The target was small ribosomal subunit protein bS6 from Leptospirillum.

Target sequence: MSAFYECVLLLKSQLTDEESAATVSRFTNLIESKSGTVHHIQKMGRKRMAYELNKEKRAEYVVLYLELQNPSDIAELDRQARIDERVVKSMIVRKEKLNFPKSDSSQEESLSDQDDSAILEGDAH

Starting nanobody (numbered sequentially, not by an antibody scheme): QVQLVESGGGMVQPGGSLRLSCAASGFTESISVMSWVRRAPGKGPEWVSTIKWKVGTTSYADSVKGRFTISRDNAKNTLYLQMNSLKPEDTALYYCATLDRYRGVGDNHWGQGTQVTVSS

Co-folded model of the target and the binder:
């Protein structure tokens, strides 16, 4: 019985494009090794975080839209994200269905400090 | 780089069938999965079905299981969606989407969509 997830990875902002790609590929390969499926990858660009994590003020946000055939495998994904030094933070949310944005390009957010705010707290009201 | 063109939409009565096609062209060697995604009026994009391009493994949203069948012809670089037992709630613009993992980082490509209308 499969399950769907959104996995948000916050990567160190100073990674090169190649390092960022290698980091994302590590997790997508892990998912595939568990017979899972990566349906969509949304690159959201570099954003300022709402608060400093491990002396980092910015992160590169990447969202994986994925399906696992064995839901218990999510624990290994979570553990691997927590121990990877290139990953500042990960957030994994189980979903009943996948709704991914119709956009096939990534955009790097403004790097100006006065123009940017990272939203790690999405609660309105 | 990858271009996707959907076809096969149309108007059909409830209970009817349609087969959608999506022709892929350009640099297609690194395609990981191809998917159907639909957008009903006033709603966001809803994932419908995915096929792993090389191995052929399929998955479906619960709302279409047992009624829709995704398939592909790798020689023609063409994706299909056989839709049976159509319901009015299946009315939507159907997009073909692909995840291309050239160099490990995913890029998504979308077609323009083909309209499916299910009404009496």
């Amino acid at each position: 019985m499969s399950a769907f997830y959104e996995c948000v990875l916050l990567l160190k902002s100073q990674l090169t494009d190649e390092e960022s790609a290698a980091t994302v590929s590590r997790f997508t390969n892990l998912i595939e090794s568990k017979s899972g499926t990566v349906h969509h990858i949304q690159k959201m660009g570099r954003k300022r975080m709402a608060y400093e994590l491990n002396k980092e003020k910015r992160a590169e946000y990447v969202v994986l839209y994925l399906e696992l055939q064995n839901p218990s495998d999510i624990a290994e994904l979570d553990r691997q994200a927590r121990i990877d030094e290139r990953v500042v933070k990960s957030m994994i949310v189980r979903k009943e269905k996948l709704n991914f944005p119709k956009s096939d390009s990534s955009q790097e957010e403004s790097l100006s400090d006065q123009d940017d705010s990272a939203i790690l707290e999405g609660d309105a009201h | 780089q990858v271009q996707l063109v959907e076809s096969g939409g149309g108007m059909v009565q409830p209970g009817g069938s349609l087969r959608l096609s999506c022709a892929a062209s350009g640099f297609t060697e690194s395609i990981s999965v191809m998917s159907w995604v639909r957008r009903a009026p006033g709603k966001g994009p809803e994932w419908v079905s995915t096929i792993k391009w090389k191995v052929g493994t399929t998955s479906y949203a619960d709302s279409v299981k047992g009624r829709f069948t995704i398939s592909r012809d790798n020689a023609k670089n063409t994706l299909y969606l056989q839709m049976n037992s159509l319901k009015p709630e299946d009315t939507a613009l159907y997009y073909c989407a692909t995840l291309d993992r050239y160099r490990g980082v995913g890029d998504n490509h979308w077609g323009q969509g083909t309209q499916v209308t299910v009404s009496s």

Every structure and every gain or loss in binding described here was computed, not measured.

## Variant 1: positions 59, 104 and 106

Isoleucine in place of Ser59, serine in place of Gly104 and asparagine in place of Gly106 greatly reduced predicted binding relative to the starting nanobody, which remained the reference, the best design so far. In CDR2, Ser59 had donated a hydrogen bond to target Glu67, which an isoleucine side chain cannot do. In CDR3, Gly104 had grazed target Ala21 and Ser25, and the Gly106 backbone had hydrogen-bonded to target Lys43. The variant could not be placed reliably, so its own contacts were unknown.

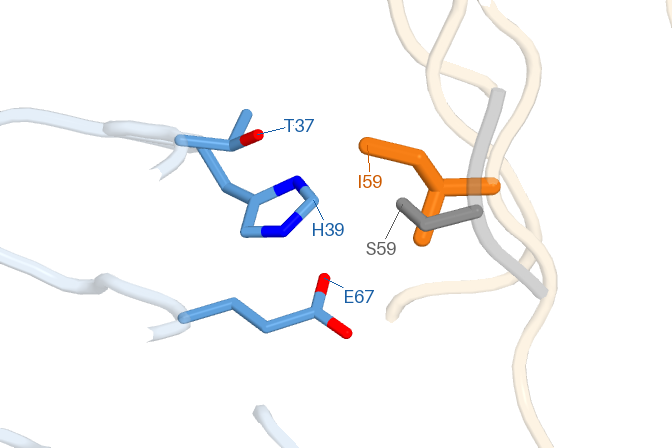
Isoleucine (orange) in place of binder Ser59 (gray), with target Thr37, His39 and Glu67 in blue. These views use one predicted model apiece and draw its polar contacts as dashes; the text counts only contacts that most of the models share.

## Variant 2: position 55

Serine in place of Val55 was predicted to be beneficial. Neither residue at this CDR2 position touched the target consistently, so the contacts did not explain the gain. This variant became the reference, and Ser55 was carried forward.

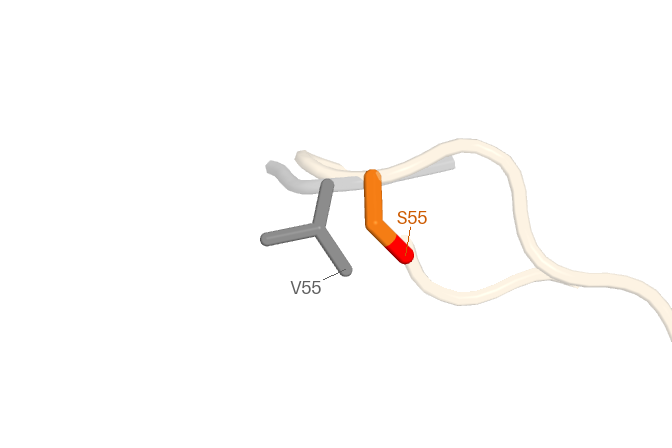
Serine in place of binder Val55, with no target residue near enough to show.

## Variant 3: position 105

Aspartate in place of Val105 was predicted to be strongly deleterious. The CDR3 valine had rested against Ala21 and Val24 on a target helix and Lys43 on a target strand. No dependable complex emerged with aspartate, perhaps because a charged group is costly to strip of water in such a largely nonpolar spot, even near a lysine.

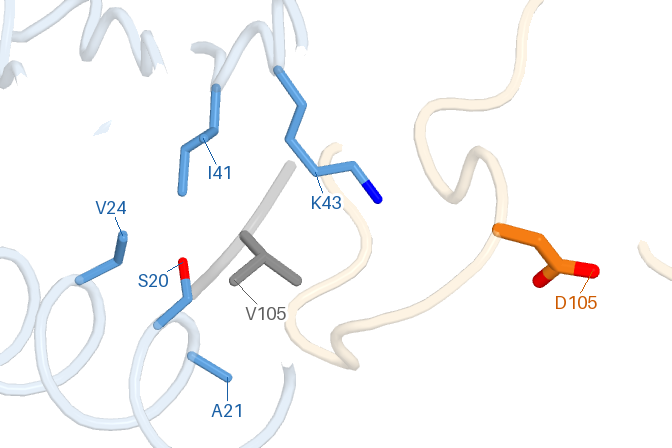
Aspartate in place of binder Val105, overlaid on the reference near target Ala21, Val24 and Lys43.

## Variant 4: positions 59, 99 and 108

With histidine in place of Ser59, asparagine in place of Leu99 and threonine in place of Asn108, predicted binding fell sharply. In CDR3, Leu99 had covered target Val38 and Ile41, while Asn108 had lain against target His40 and hydrogen-bonded to both it and the Ile41 backbone. These strand contacts and the bond from Ser59 to target Glu67 were all at risk, but without a reliable structure the loss could not be apportioned.

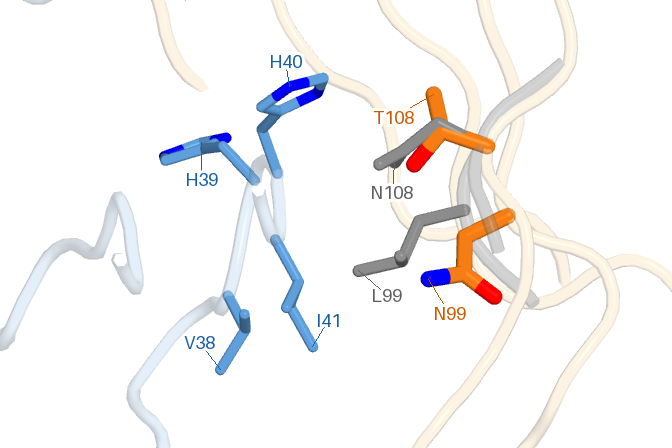
Threonine and asparagine in place of binder Asn108 and Leu99, overlaid on the reference along target Val38 to Ile41.

## Variant 5: position 32

Isoleucine in place of the binder's Ser32 greatly reduced predicted binding and left the binding mode uncertain. This CDR1 serine had made no lasting target contact, so no lost interaction accounted for the result. A bulkier, branched side chain may have disturbed the loop itself.

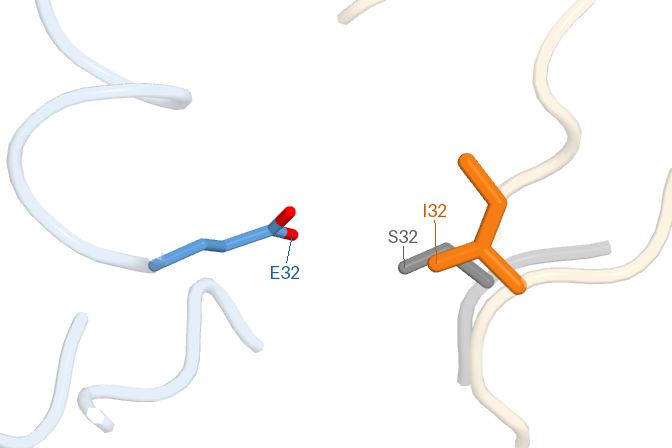
Isoleucine in place of binder Ser32, overlaid on the reference near target Glu32.

## Variant 6: positions 52, 99 and 108

Threonine in place of Lys52, arginine in place of Leu99 and phenylalanine in place of Asn108 were together predicted to be highly deleterious. Lys52 in CDR2 had lain along target Thr37 and hydrogen-bonded to the backbone of target Gly36. The model settled on no clear complex. Threonine was probably too short for that bond, arginine brought charge to a nonpolar contact, and phenylalanine lacked asparagine's hydrogen-bonding amide; any of these could have contributed.

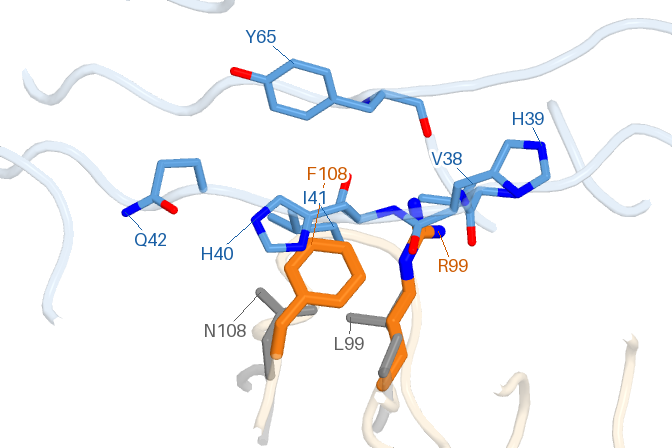
Arginine and phenylalanine in place of binder Leu99 and Asn108, overlaid on the reference near target Val38, His40 and Ile41.

## Variant 7: position 50

Asparagine in place of Thr50 left predicted binding much reduced. This CDR2 threonine had both pressed against target His39 and hydrogen-bonded to it. Asparagine is also polar, yet gave no trustworthy complex, suggesting that the site depended on threonine's shape and the placement of its hydroxyl.

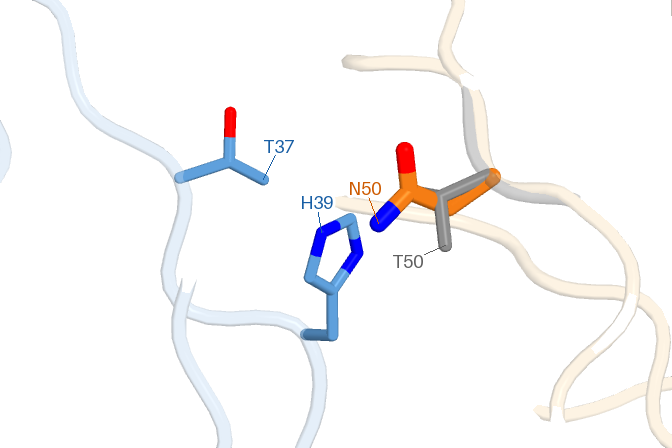
Asparagine in place of binder Thr50, overlaid on the reference near target Thr37 and His39.

## Variant 8: positions 50, 59 and 105

Combining serine in place of Thr50, aspartate in place of Ser59 and isoleucine in place of Val105 was predicted to be strongly deleterious. The new contacts could not be established. Serine kept a hydroxyl but offered target His39 less surface, aspartate may have repelled target Glu67, and isoleucine may have crowded the space beside target Ala21 and Val24.

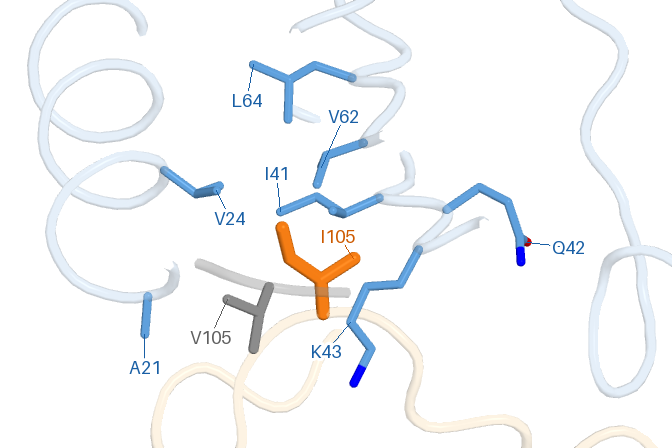
Isoleucine in place of binder Val105, overlaid on the reference near target Ala21, Val24, Ile41 and Lys43.

## Variant 9: position 101

Lysine in place of Arg101 reduced predicted binding. In the reference this CDR3 arginine only brushed target Glu32, and lysine made no persistent target contact. Since both are positively charged, arginine's longer reach or broader head group may have mattered, although so faint a contact was thin evidence.

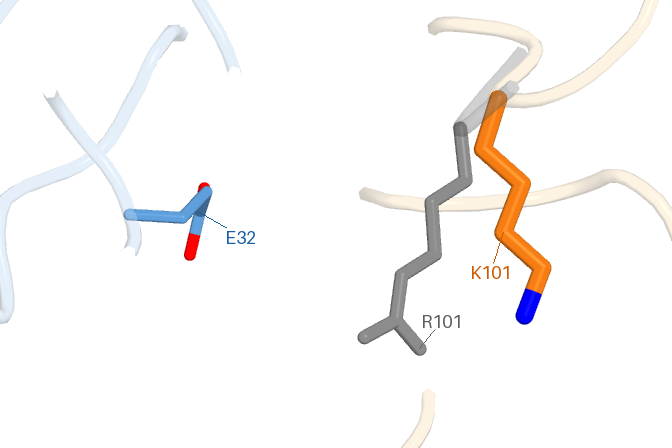
Lysine in place of binder Arg101, shown with target Glu32.

## Variant 10: positions 33, 104 and 105

With proline in place of Val33, asparagine in place of Gly104 and isoleucine in place of Val105, predicted binding was greatly reduced. Val33 in CDR1 had leaned on target His39, Gly104 had skimmed target Ser25, and Val105 had met target Ala21, Val24 and Lys43. No credible arrangement replaced this one. Adding proline and removing glycine both restrict a backbone, so altered loop shapes were one possible cause.

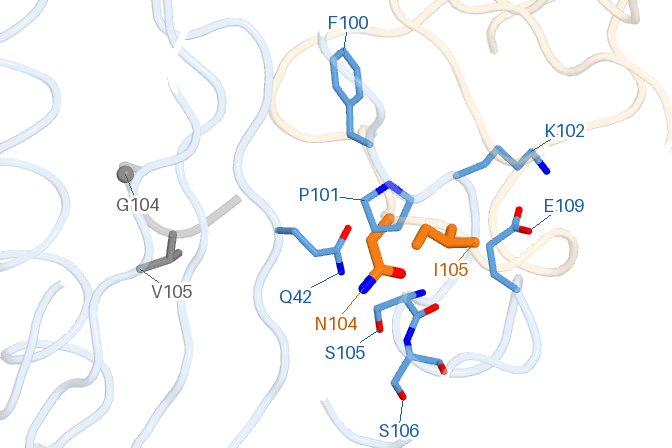
Isoleucine and asparagine in place of binder Val105 and Gly104, overlaid on the reference, with target Gln42, Phe100, Pro101 and Lys102.

## Variant 11: positions 50, 104 and 108

Glycine in place of Thr50, alanine in place of Gly104 and tryptophan in place of Asn108 were predicted to be very deleterious. Glycine removed the side chain that had engaged target His39, and tryptophan put a large ring where a small amide had bonded to target His40 and Ile41. A gap, a clash or a stiffer CDR3 could each have mattered, but the modelled complex was too uncertain to tell.

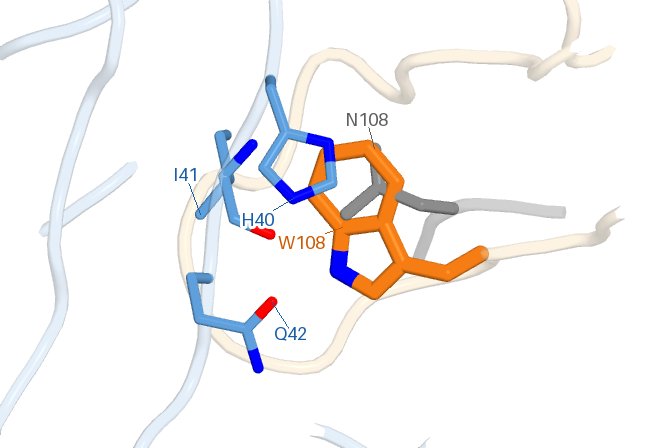
Tryptophan in place of binder Asn108, overlaid on the reference near target His40, Ile41 and Gln42.

## Variant 12: position 99

Lysine in place of Leu99 sharply reduced predicted binding, with no well-defined complex. Target Val38 and Ile41 had given leucine a hydrophobic surface, and their side chains could not compensate a buried charge. A need for a nonpolar residue here would also fit the losses in variants 4 and 6, which included asparagine and arginine at this position.

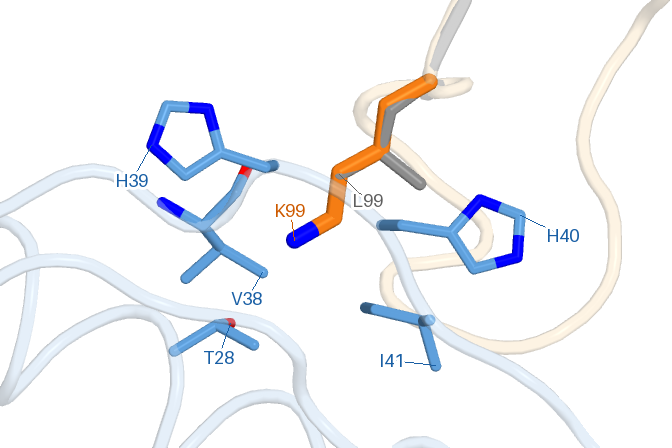
Lysine in place of binder Leu99, overlaid on the reference near target Val38, His40 and Ile41.

## Variant 13: positions 59, 105 and 106

Glutamate in place of Ser59, leucine in place of Val105 and proline in place of Gly106 caused a large reduction in predicted binding. The binder's placement was unresolved. Glutamate may have repelled target Glu67, and leucine may have fitted valine's niche poorly. Proline would also have constrained the backbone where Gly106 had lightly touched target Ile41 and Lys43.

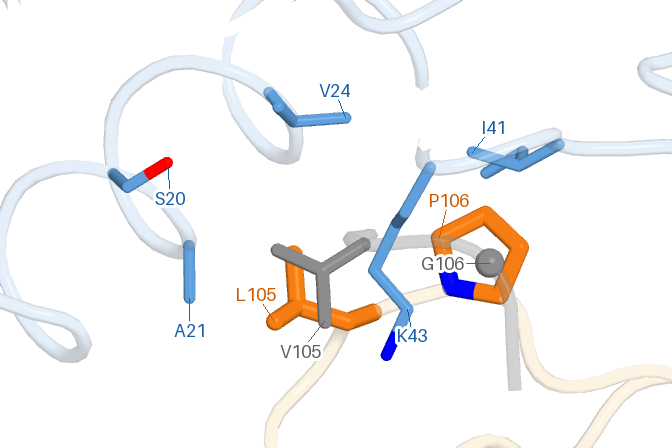
Leucine and proline in place of binder Val105 and Gly106, overlaid on the reference near target Ala21, Val24, Ile41 and Lys43.

## Variant 14: positions 101, 103 and 106

Lysine in place of Arg101, lysine in place of Arg103 and tyrosine in place of Gly106 were together predicted to be strongly beneficial. Where glycine had hardly reached the target, Tyr106 nestled against target Val24, Thr28 and Ile41, bridging helix and strand. It also hydrogen-bonded to target Thr28 and, through its backbone, to target Lys43. An aromatic ring tipped with a hydroxyl suits such a nonpolar patch with a polar edge.

Binder Lys101 only grazed target Ser25 and Asn29, and Lys103 lost arginine's faint contact with target Ala21. Elsewhere, Leu99 gained contact with target His40, Val105 loosened from target Ala21 and Lys43, and binder Asp107 lost its salt bridge to that lysine.

The new contacts suggested tyrosine as the source of the gain, especially as Lys101 alone had been unfavorable, but no variant isolated it. All three substitutions were carried forward in the new reference.

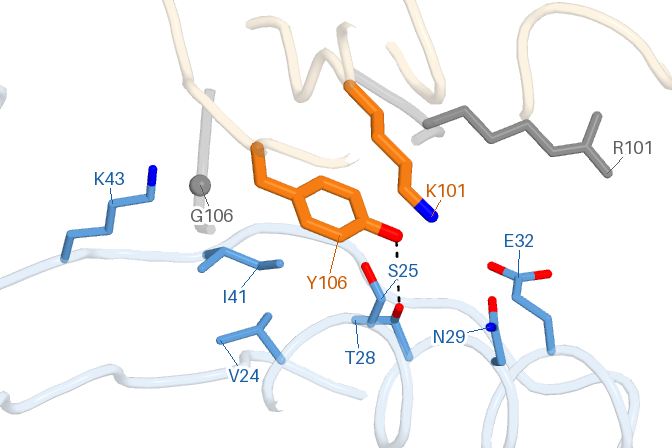
Tyrosine and lysine in place of binder Gly106 and Arg101, with target Val24, Ser25, Thr28, Asn29, Ile41 and Lys43.

## Variant 15: position 104

Glutamate in place of Gly104 was predicted to be highly deleterious. Glycine had only skimmed target Ala21 and Ser25, and the variant gave no reliable complex, so contacts explained little. CDR3 may have needed glycine's small size or backbone freedom, consistent with the losses in combinations containing serine, asparagine or alanine here.

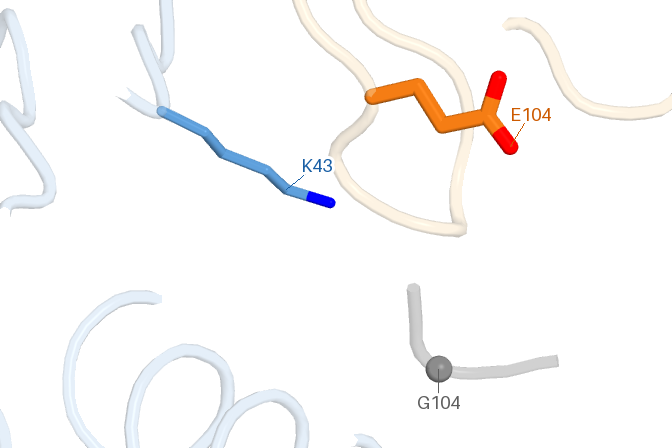
Glutamate in place of binder Gly104, overlaid on the reference near target Lys43.

## Variant 16: positions 35, 50 and 106

With isoleucine in place of Ser35, asparagine in place of Thr50 and aspartate in place of Tyr106, predicted binding dropped steeply and the binding mode became unclear. Ser35 in CDR1 had made only marginal contact with target His39 and Phe100. Aspartate removed the ring that had covered target Val24, Thr28 and Ile41. However, Asn50 had already been very unfavorable alone, so this result did not establish tyrosine's contribution.

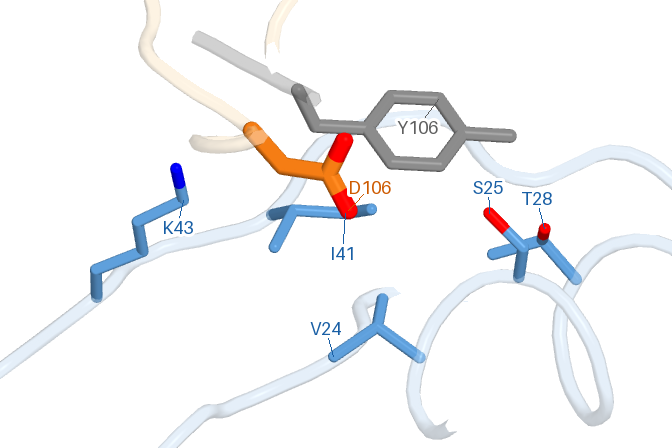
Aspartate in place of binder Tyr106, overlaid on the reference near target Val24, Thr28, Ile41 and Lys43.

## Variant 17: position 105

Phenylalanine in place of Val105 greatly reduced predicted binding. Valine touched target Ala21 and Lys43 only lightly in this reference, yet the variant could not be positioned with confidence. The ring may have lacked room. Alongside the aspartate result and the combinations containing isoleucine or leucine, this suggested a preference for a small nonpolar residue.

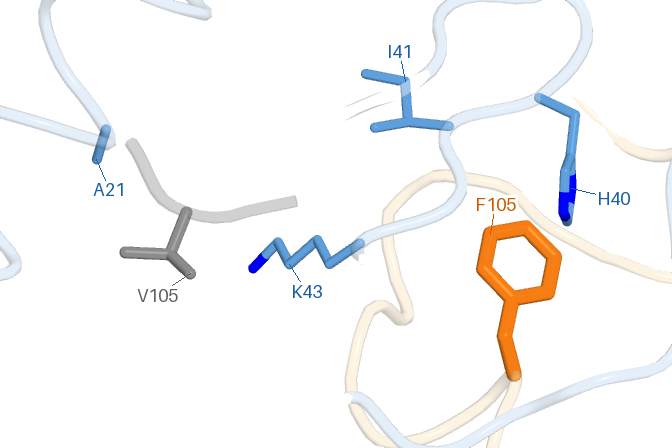
Phenylalanine in place of binder Val105, overlaid on the reference near target Ala21, His40, Ile41 and Lys43.

## The design and its interface

Variant 14 ranked highest, with a confidently modelled interface and predicted binding greatly improved over the start. It carried Ser55, Lys101, Lys103 and Tyr106.

Its sequence: QVQLVESGGGMVQPGGSLRLSCAASGFTESISVMSWVRRAPGKGPEWVSTIKWKSGTTSYADSVKGRFTISRDNAKNTLYLQMNSLKPEDTALYYCATLDKYKGVYDNHWGQGTQVTVSS

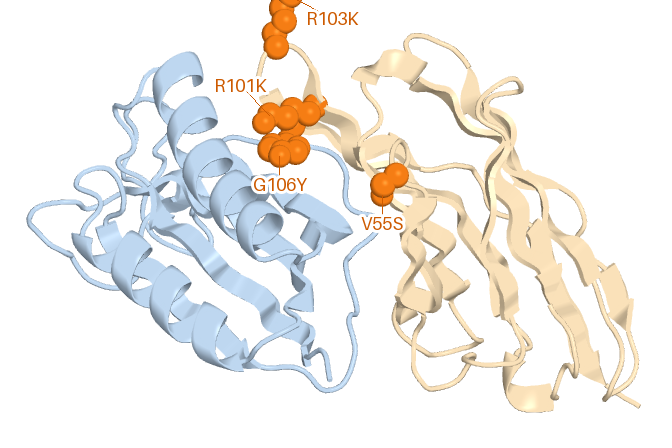
The whole final complex, with the target pale blue, the binder pale orange and side chains that differ from the start as orange spheres.

The predictions favored a binder that covered the target strand from Val38 to Ile41. That meant compact Val33 and hydroxyl-bearing Thr50 against target His39, hydrophobic Leu99 over target Val38, His40 and Ile41, and the Asn108 amide bonded to the strand's backbone. In the best design, aromatic Tyr106 extended this coverage to the neighboring helix.

Around that center, the long, positive binder Lys52 formed a salt bridge with target Glu32, and small, neutral Ser59 hydrogen-bonded to target Glu67. The nonpolar and aromatic framework residues Val37, Trp47, Tyr95 and Trp110 held the target loop from Leu98 to Lys102, although they were never varied.

Single substitutions argued against charge at binder positions 99, 104 and 105, added bulk at 32 and 105, and asparagine at 50. Acidic residues facing target Glu67 also looked unfavorable, but appeared only in combinations. Even where contact was slight or absent, the predictions favored serine at binder positions 32 and 55 and glycine at 104.